A serine at the start of a helix is the signature of an acyl carrier protein, the point where it carries its phosphopantetheine arm. That serine sat at one edge of our binding site, on the acyl carrier protein of Burkholderia ubonensis.

The target sequence was: MNPEMKFDHAATEAAVIAMLSELLGIPAAQINGEHRLLEDLALDSLEIIELAMELEDRWNVVIGRPQLEAIVTVRDVAMLLERPDK

We began with this 92-residue minibinder: MEERFKNFLELSSDALKEKGAKLIKYGDYYYEDGPTYALEFRYKGGLDIYLLRKDDNLYLFIYRNYELIESYEFSFDNYKEAYRHIKEALSQ

This is the structural model for those sequences.
Amino acid sequence: MNPEMKFDHAATEAAVIAMLSELLGIPAAQINGEHRLLEDLALDSLEIIELAMELEDRWNVVIGRPQLEAIVTVRDVAMLLERPDK
Amino acid sequence: MEERFKNFLELSSDALKEKGAKLIKYGDYYYEDGPTYALEFRYKGGLDIYLLRKDDNLYLFIYRNYELIESYEFSFDNYKEAYRHIKEALSQ
Repeated sequence: MNPEMKFDHAATEAAVIAMLSELLGIPAAQINGEHRLLEDLALDSLEIIELAMELEDRWNVVIGRPQLEAIVTVRDVAMLLERPDK
Repeated sequence: MEERFKNFLELSSDALKEKGAKLIKYGDYYYEDGPTYALEFRYKGGLDIYLLRKDDNLYLFIYRNYELIESYEFSFDNYKEAYRHIKEALSQ
């Protein structure tokens, strides 16, 4: 049994993975929450902007520089989306 | 929408510089009787791109080697579509 509380974020993380799969053309099965957007998924700076716009559209959030700098991994994206006061 | 657009301009200008673009103008510049410049930059391969805003409209002009090759008009709230055309031009 995994003692981590990942199931509290599983639906959001899965949705982020599906979105990244669409954006990058990578099978969703090859993406996991521990992957780093730049180093592991090889997103370039232009794709990061496209990601931010997709997040804004799908989750109705605002992504500025502080939010973008806070996300390193796929899981960080999911955690950002579950903080509604920003 | 204004906040998302301002964030878009800031973040995209940073990303363009990282890719090697030379930014000529960035930001929400006011002209009394004309469109506001949002982004103007030059890129390798003779690419010059102008993204202008007037009221609720965006105008995108793409030049290659000093010739206008594409021009688009979008509603202001559809700046994501303008970005996609910019990205495509950079990849050519």

Every structure and every change in binding described here came from computation, and none was observed in an experiment.

On the target, a greasy strip ran from that serine, Ser45, through Leu46, Ile49 and Met53, bordered by the acids Asp44, Glu47, Glu50, Glu54, Glu56 and Asp57. Nearby lay a loop, Val62 to Gly64, followed by Arg65 and Leu68. The binder covered this surface with two helices. All substitutions were in the binder, and each variant was built on and compared with the best design so far, the template. Only an improvement replaced the template.

The F8Y/K87L variant was thought to leave the binder less able to bind. In the first helix, Tyr8 kept the phenylalanine's contact with target Met53 and added hydrogen bonds to Glu56 and the nearby backbone. In the second, Leu87 still lay against target Leu46 but could not keep the lysine's salt bridge to Glu50. The lost charge may have outweighed the new bonds, though the pairing left that open.

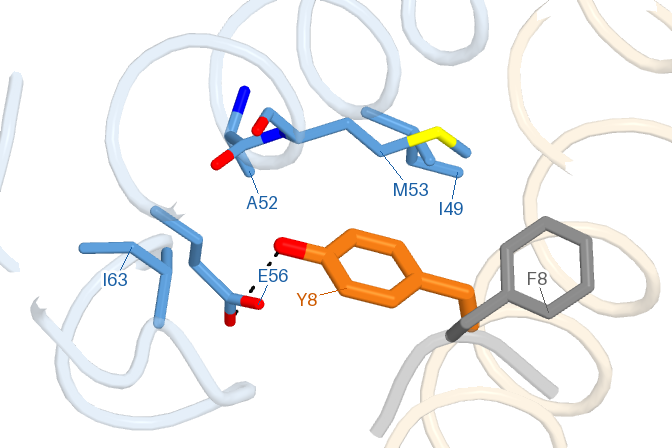
F8Y near target Ile49, Ala52, Met53, Glu56 and Ile63, with the old side chain gray, the new one orange and target residues blue. Dashes in these pictures mark polar contacts in a single prediction; some don't hold up in repeat predictions, and the text doesn't count them.

For A21F, the bottom line was poorer predicted binding. Neither alanine nor phenylalanine at this binder loop position touched the target consistently, so the contacts did not explain the loss.

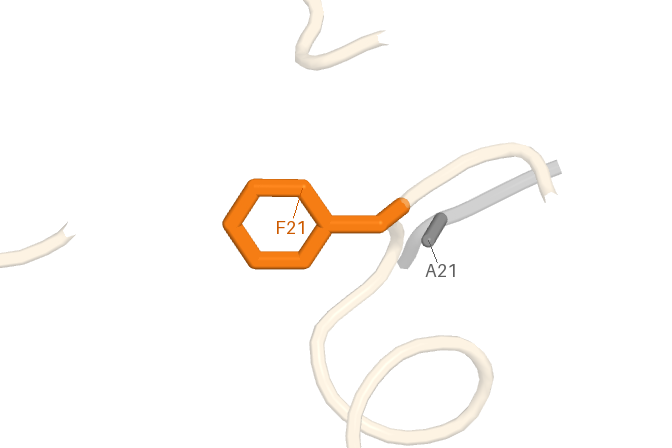
A21F, with no target residue close enough to draw.

Our model estimated that R4Y diminished binding. Arg4, in the first helix, had hydrogen-bonded to target Asn60 and the backbone of Glu56. With tyrosine the complex could not be placed reliably; perhaps a rigid ring fitted this polar spot badly.

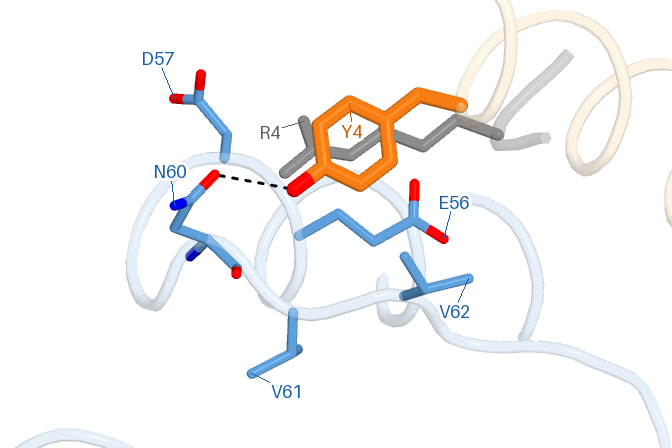
R4Y beside target Glu56, Asp57, Asn60 and Val62.

Y83F/K87P, in the second helix, was predicted to disfavor binding. Tyr83 had hydrogen-bonded to the backbone of target Leu46 and lain across Leu46, Ile49, Glu50 and Met53, whereas phenylalanine reached only Met53. Pro87 gave up the salt bridge to Glu50, and proline also tends to disrupt helices, so either change could have been responsible.

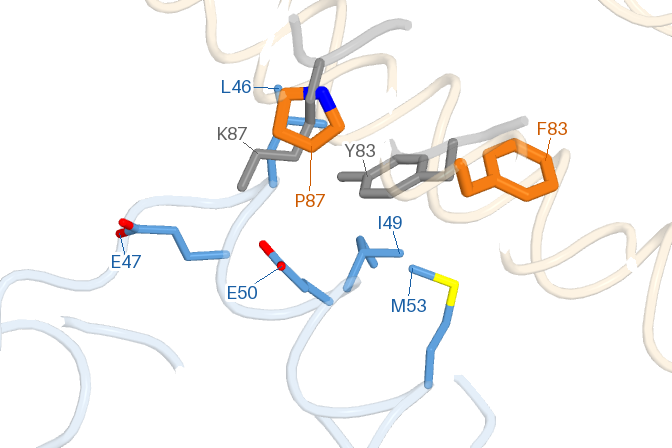
Y83F/K87P with target Leu46, Glu47, Ile49, Glu50 and Met53.

In the N7Q/K19R variant, modelled binding was weaker than in the template. In the first helix, Asn7 had rested on target Ile63 and Gly64, while Lys19 paired with Asp44. Both substitutions kept the chemistry and lengthened the side chain, yet no trustworthy complex emerged to show which mattered.

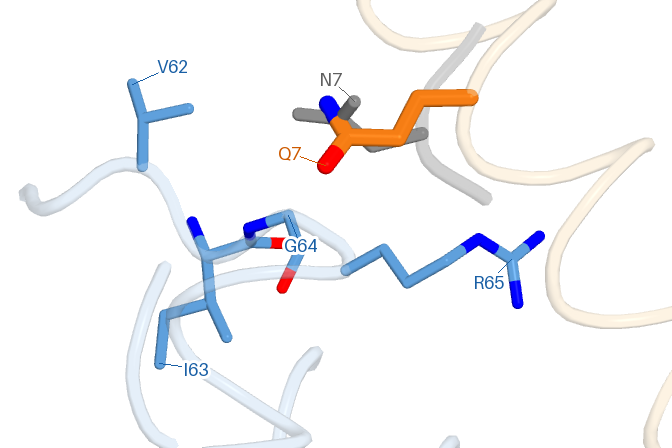
N7Q near target Val62, Ile63, Gly64 and Arg65.

R4S was expected to leave the binder about as able to bind as before. Serine lost the arginine's link to target Asn60 but made its own hydrogen bond to Glu56. Position 4 apparently could do without a positive charge, which suggested that tyrosine's trouble had been its shape. The template kept Arg4.

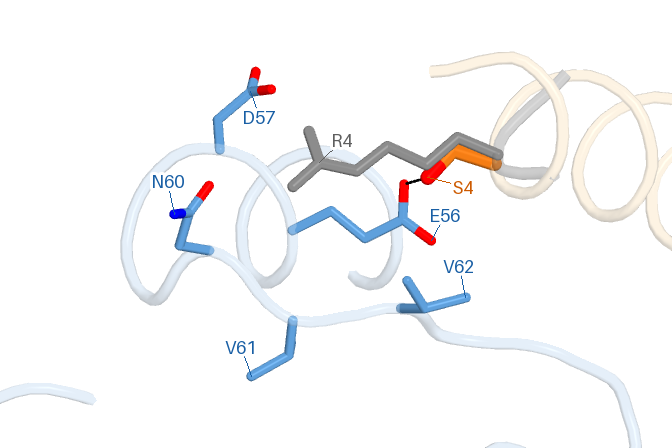
R4S beside target Glu56, Asp57, Asn60 and Val62.

The verdict on F8T/A15S was much poorer predicted binding. Phe8 had touched target Met53, and Ala15, farther along the first helix, had nestled against Ser45 and Ile49. The variant's placement was uncertain, but putting hydroxyl groups at two nonpolar positions plausibly spoiled the fit to the greasy strip.

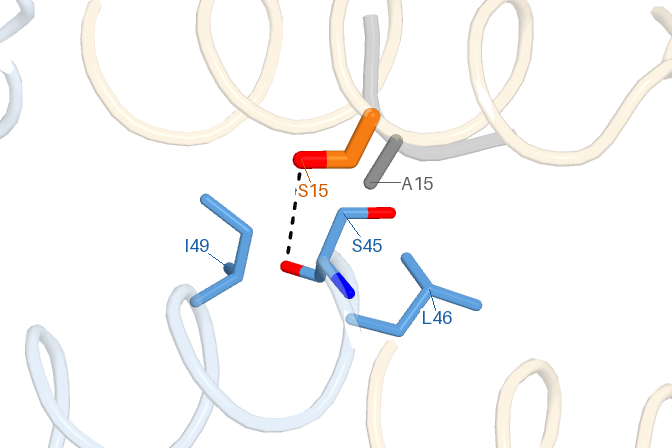
A15S facing target Ser45, Leu46 and Ile49.

The model estimated that Y79R/Y83I boosted binding, and this became the template. In the second helix, Tyr79 had touched target Met53 and hydrogen-bonded to Glu56. Arginine kept the Met53 contact, hydrogen-bonded to that residue's backbone, and formed salt bridges with Glu56 and Asp57. Ile83 lost the tyrosine's hydrogen bond and its reach to Met53, but still covered Leu46, Ile49 and Glu50. A positive charge by the acids and a hydrocarbon on the strip both made chemical sense, although the credit could not be divided.

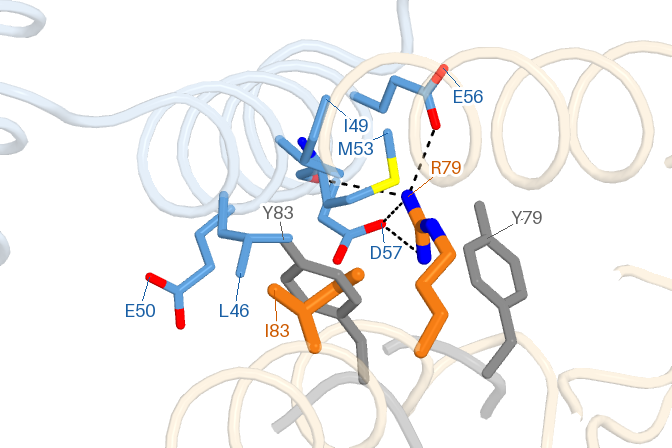
Y79R/Y83I with target Leu46, Ile49, Glu50, Met53, Glu56 and Asp57.

K87R had an essentially neutral influence on computed binding. In the new template, Lys87 paired with target Glu47 as well as Glu50, and arginine preserved those salt bridges and the contact with Leu46. Either long, positive side chain seemed to serve, and lysine stayed.

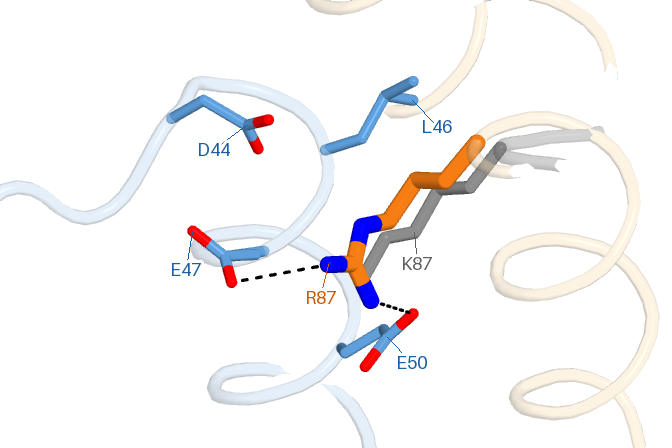
K87R among target Asp44, Leu46, Glu47 and Glu50.

With F8K/A15I, predicted binding was far weaker than in the template, and the binder found no dependable position. Ala15 had sat close against target Ser45, Leu46 and Ile49, its backbone hydrogen-bonded to Ser45. Isoleucine may have been too bulky there, while Lys8 replaced the ring that had met Met53 with a charged chain.

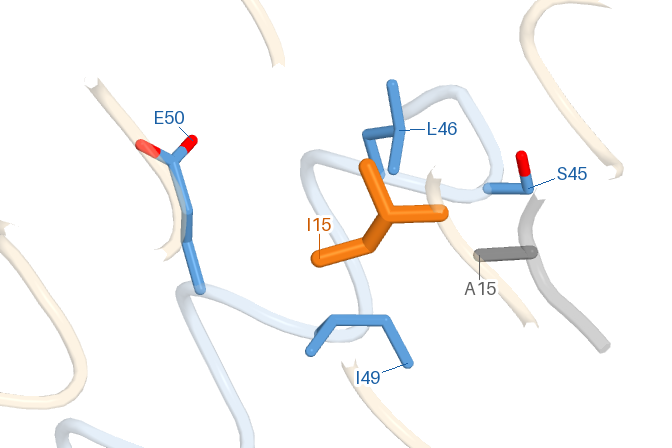
A15I, laid onto the earlier design's pose, with target Ser45, Leu46, Ile49 and Glu50.

The R79K/K80I variant was thought to be less able to bind. Lys79 held on to target Met53 and Glu56, but lost the arginine's salt bridge to Asp57 and its backbone hydrogen bond. Next door, Ile80 traded the lysine's salt bridges with Glu54 and Asp57 for packing against Glu50, Met53 and Glu54. Neither position now paired with Asp57, a possible reason for the decline.

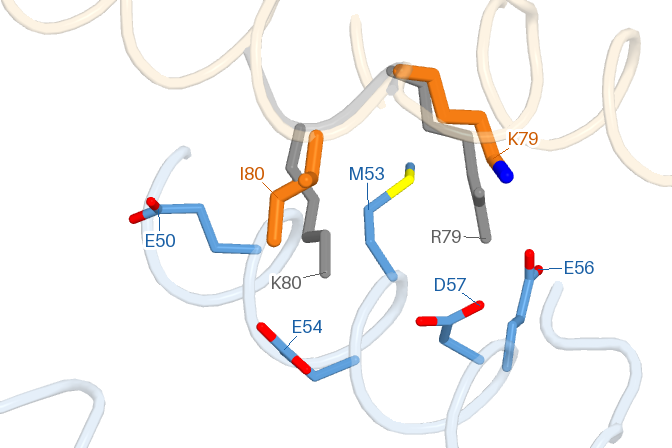
R79K/K80I with target Glu50, Met53, Glu54, Glu56 and Asp57.

For S12Y/I83R, the prediction was much poorer binding, with no reliable arrangement of the complex. Ser12, in the first helix, had only grazed target Ile49, while Ile83 had covered Leu46, Ile49 and Glu50. A large ring may have crowded the interface, or arginine may have brought its charge onto the greasy strip.

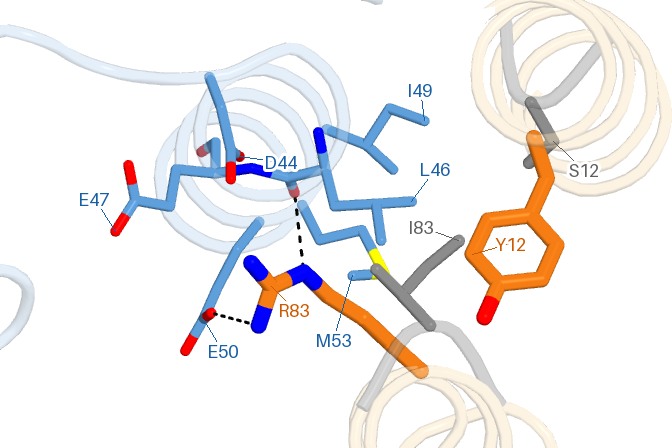
S12Y/I83R near target Leu46, Ile49, Glu50 and Met53.

Our model estimated that N7V/E18A reduced binding. Val7 only brushed target Ile63 and Gly64, where asparagine had rested, and Ala18, in the same helix, largely withdrew from Ser45, which glutamate had touched. Binder Glu3 also lost target Val62. The helix seemed to have loosened toward both ends.

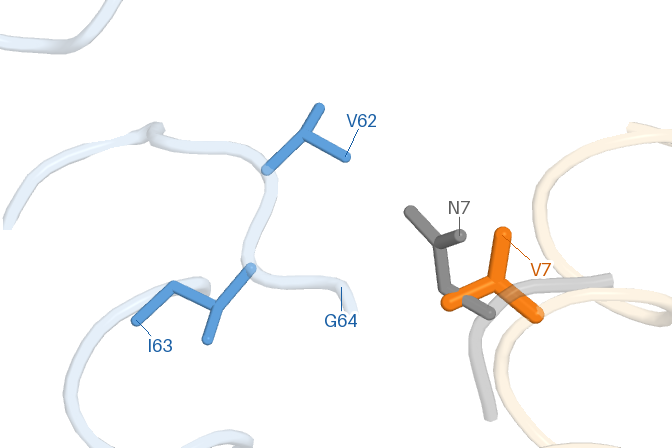
N7V beside target Val62, Ile63 and Gly64.

N7L/L90W was predicted to disfavor binding strongly. Leu7 kept target Gly64 but lost Ile63. In the second helix, Leu90 had just skimmed target Leu46, and tryptophan found no lasting contact. Binder Glu3 and Leu11 also slipped off Val62 and Arg65, respectively, so the added bulk may have unseated the first helix.

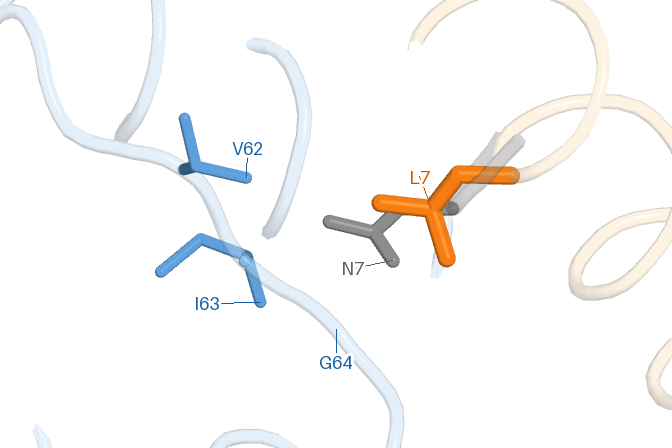
N7L beside target Val62, Ile63 and Gly64.

In the E3G/K87F variant, computed binding was much weaker than in the template. Gly3 gave up the glutamate's contact with target Val62, and glycine tends to fray a helix. Phe87 lay on Ser45 and Leu46 but forfeited the salt bridges to Glu47 and Glu50. Binder Asn7 shifted too, gaining hydrogen bonds that evidently did not compensate.

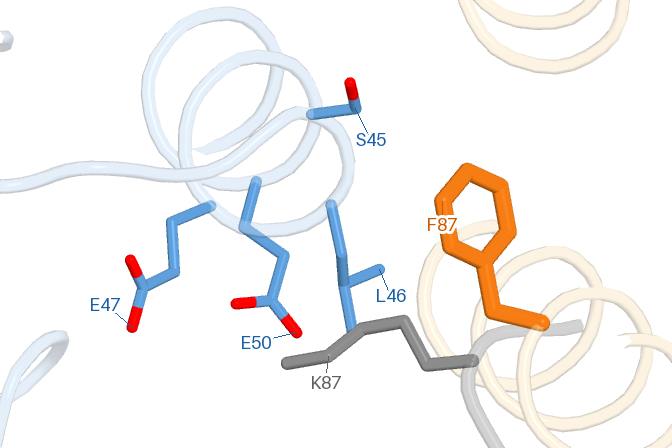
K87F with target Ser45, Leu46, Glu47 and Glu50.

K80I alone was expected to leave the binder better able to bind, and it was carried forward. Isoleucine again surrendered the salt bridges to target Glu54 and Asp57, and settled against Met53 and Glu54. This time Arg79 was still there to pair with Asp57, so nonpolar packing was probably the better use of position 80. The comparison also pointed to R79K as the harmful half of R79K/K80I.

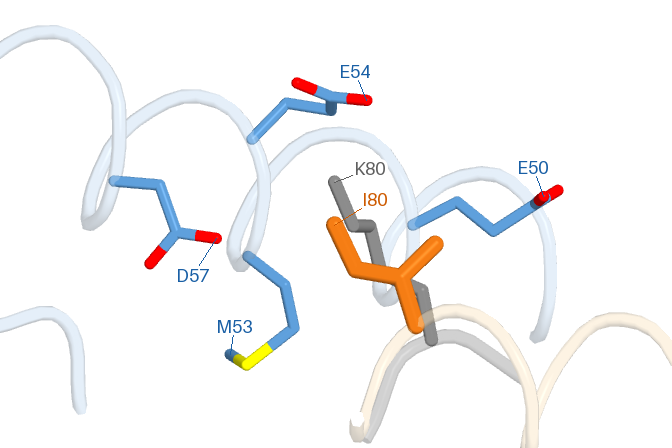
K80I with target Glu50, Met53, Glu54 and Asp57.

The bottom line on R79Y/K87F was far poorer predicted binding. Arg79 had paired with target Glu56 and Asp57, and Lys87 with Glu47 and Glu50. The new complex was too uncertain to read, but neutral rings could supply none of those salt bridges, and the second helix had already given up its charge at position 80.

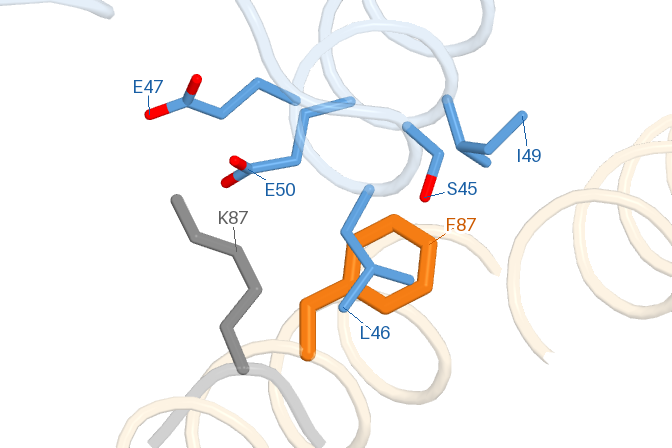
K87F, laid onto the earlier design's pose, near target Ser45, Leu46, Glu47 and Glu50.

The model estimated that A15T/R79Y sharply diminished binding, again without a credible placement. Threonine put a branched side chain where alanine had fitted against target Ser45, Leu46 and Ile49, and tyrosine removed the charge facing Glu56 and Asp57. Every replacement of Ala15 had fared badly, hinting at a tight space, though none was tested alone.

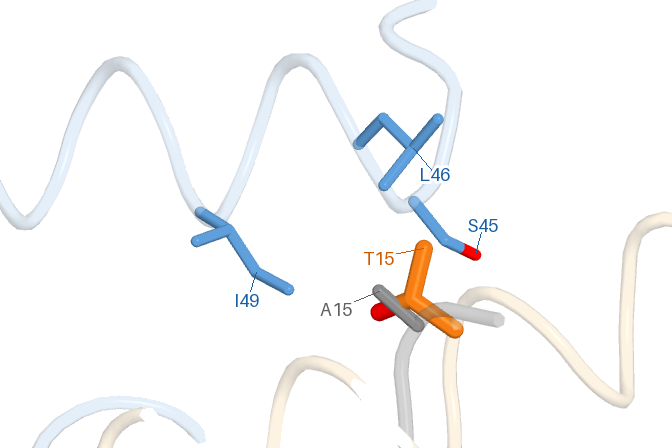
A15T facing target Ser45, Leu46 and Ile49.

S12M/K25S was predicted to favor binding and became the template. Where Ser12 had hardly reached target Ile49, methionine lay against both Leu46 and Ile49, and binder Leu11 gained contact with Ile49 too. Position 25, on a strand, made no regular target contact before or after. Met12 was thus the likelier contributor, its flexible chain perhaps fitting where tyrosine's ring might not, but it was never tested separately.

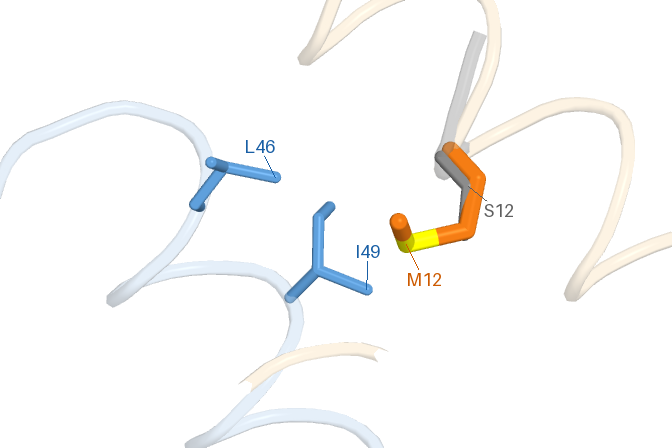
S12M against target Leu46 and Ile49.

The best design overall therefore carried S12M/K25S/Y79R/K80I/Y83I. Its interface was modelled with confidence, and it was predicted to bind far better than the starting design.

Its sequence was: MEERFKNFLELMSDALKEKGAKLISYGDYYYEDGPTYALEFRYKGGLDIYLLRKDDNLYLFIYRNYELIESYEFSFDNRIEAIRHIKEALSQ

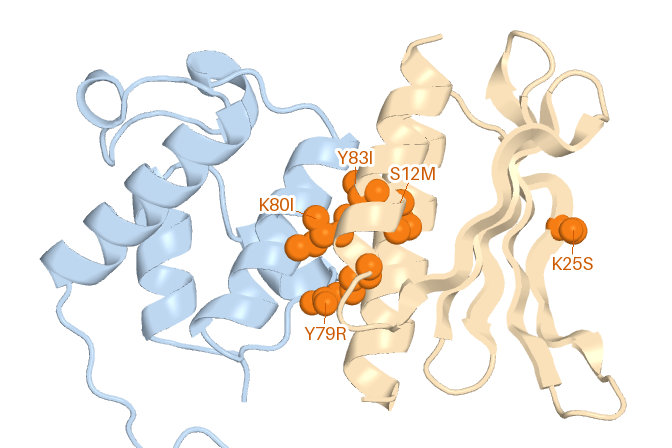
The whole final complex, with the target pale blue, the binder pale orange and side chains that differ from the start as orange spheres.

So what did this target want? The predictions favored nonpolar side chains over its strip of Leu46, Ile49 and Met53, supplied by the binder's Phe8, Leu11, Met12, Ile80 and Ile83, with a small alanine at position 15 beside target Ser45. Along the acidic border they favored long, positive side chains: arginine rather than lysine at 79 for Glu56 and Asp57, and either one at 87 for Glu47 and Glu50. Binder Lys19 and Arg84 also paired with target acids, and Asp14 with target Arg65, although their individual worth was not established. Asparagine remained the best choice tried at 7, against the target's loop, while position 4 accepted arginine or serine.

The predictions argued against rings at 4 and 21 and, mostly on the evidence of paired substitutions, against enlarging Ala15, putting charges at 8 or 83, and removing them from 79 or 87. The arrangement they favored was a snug, greasy center with complementary charges around its rim.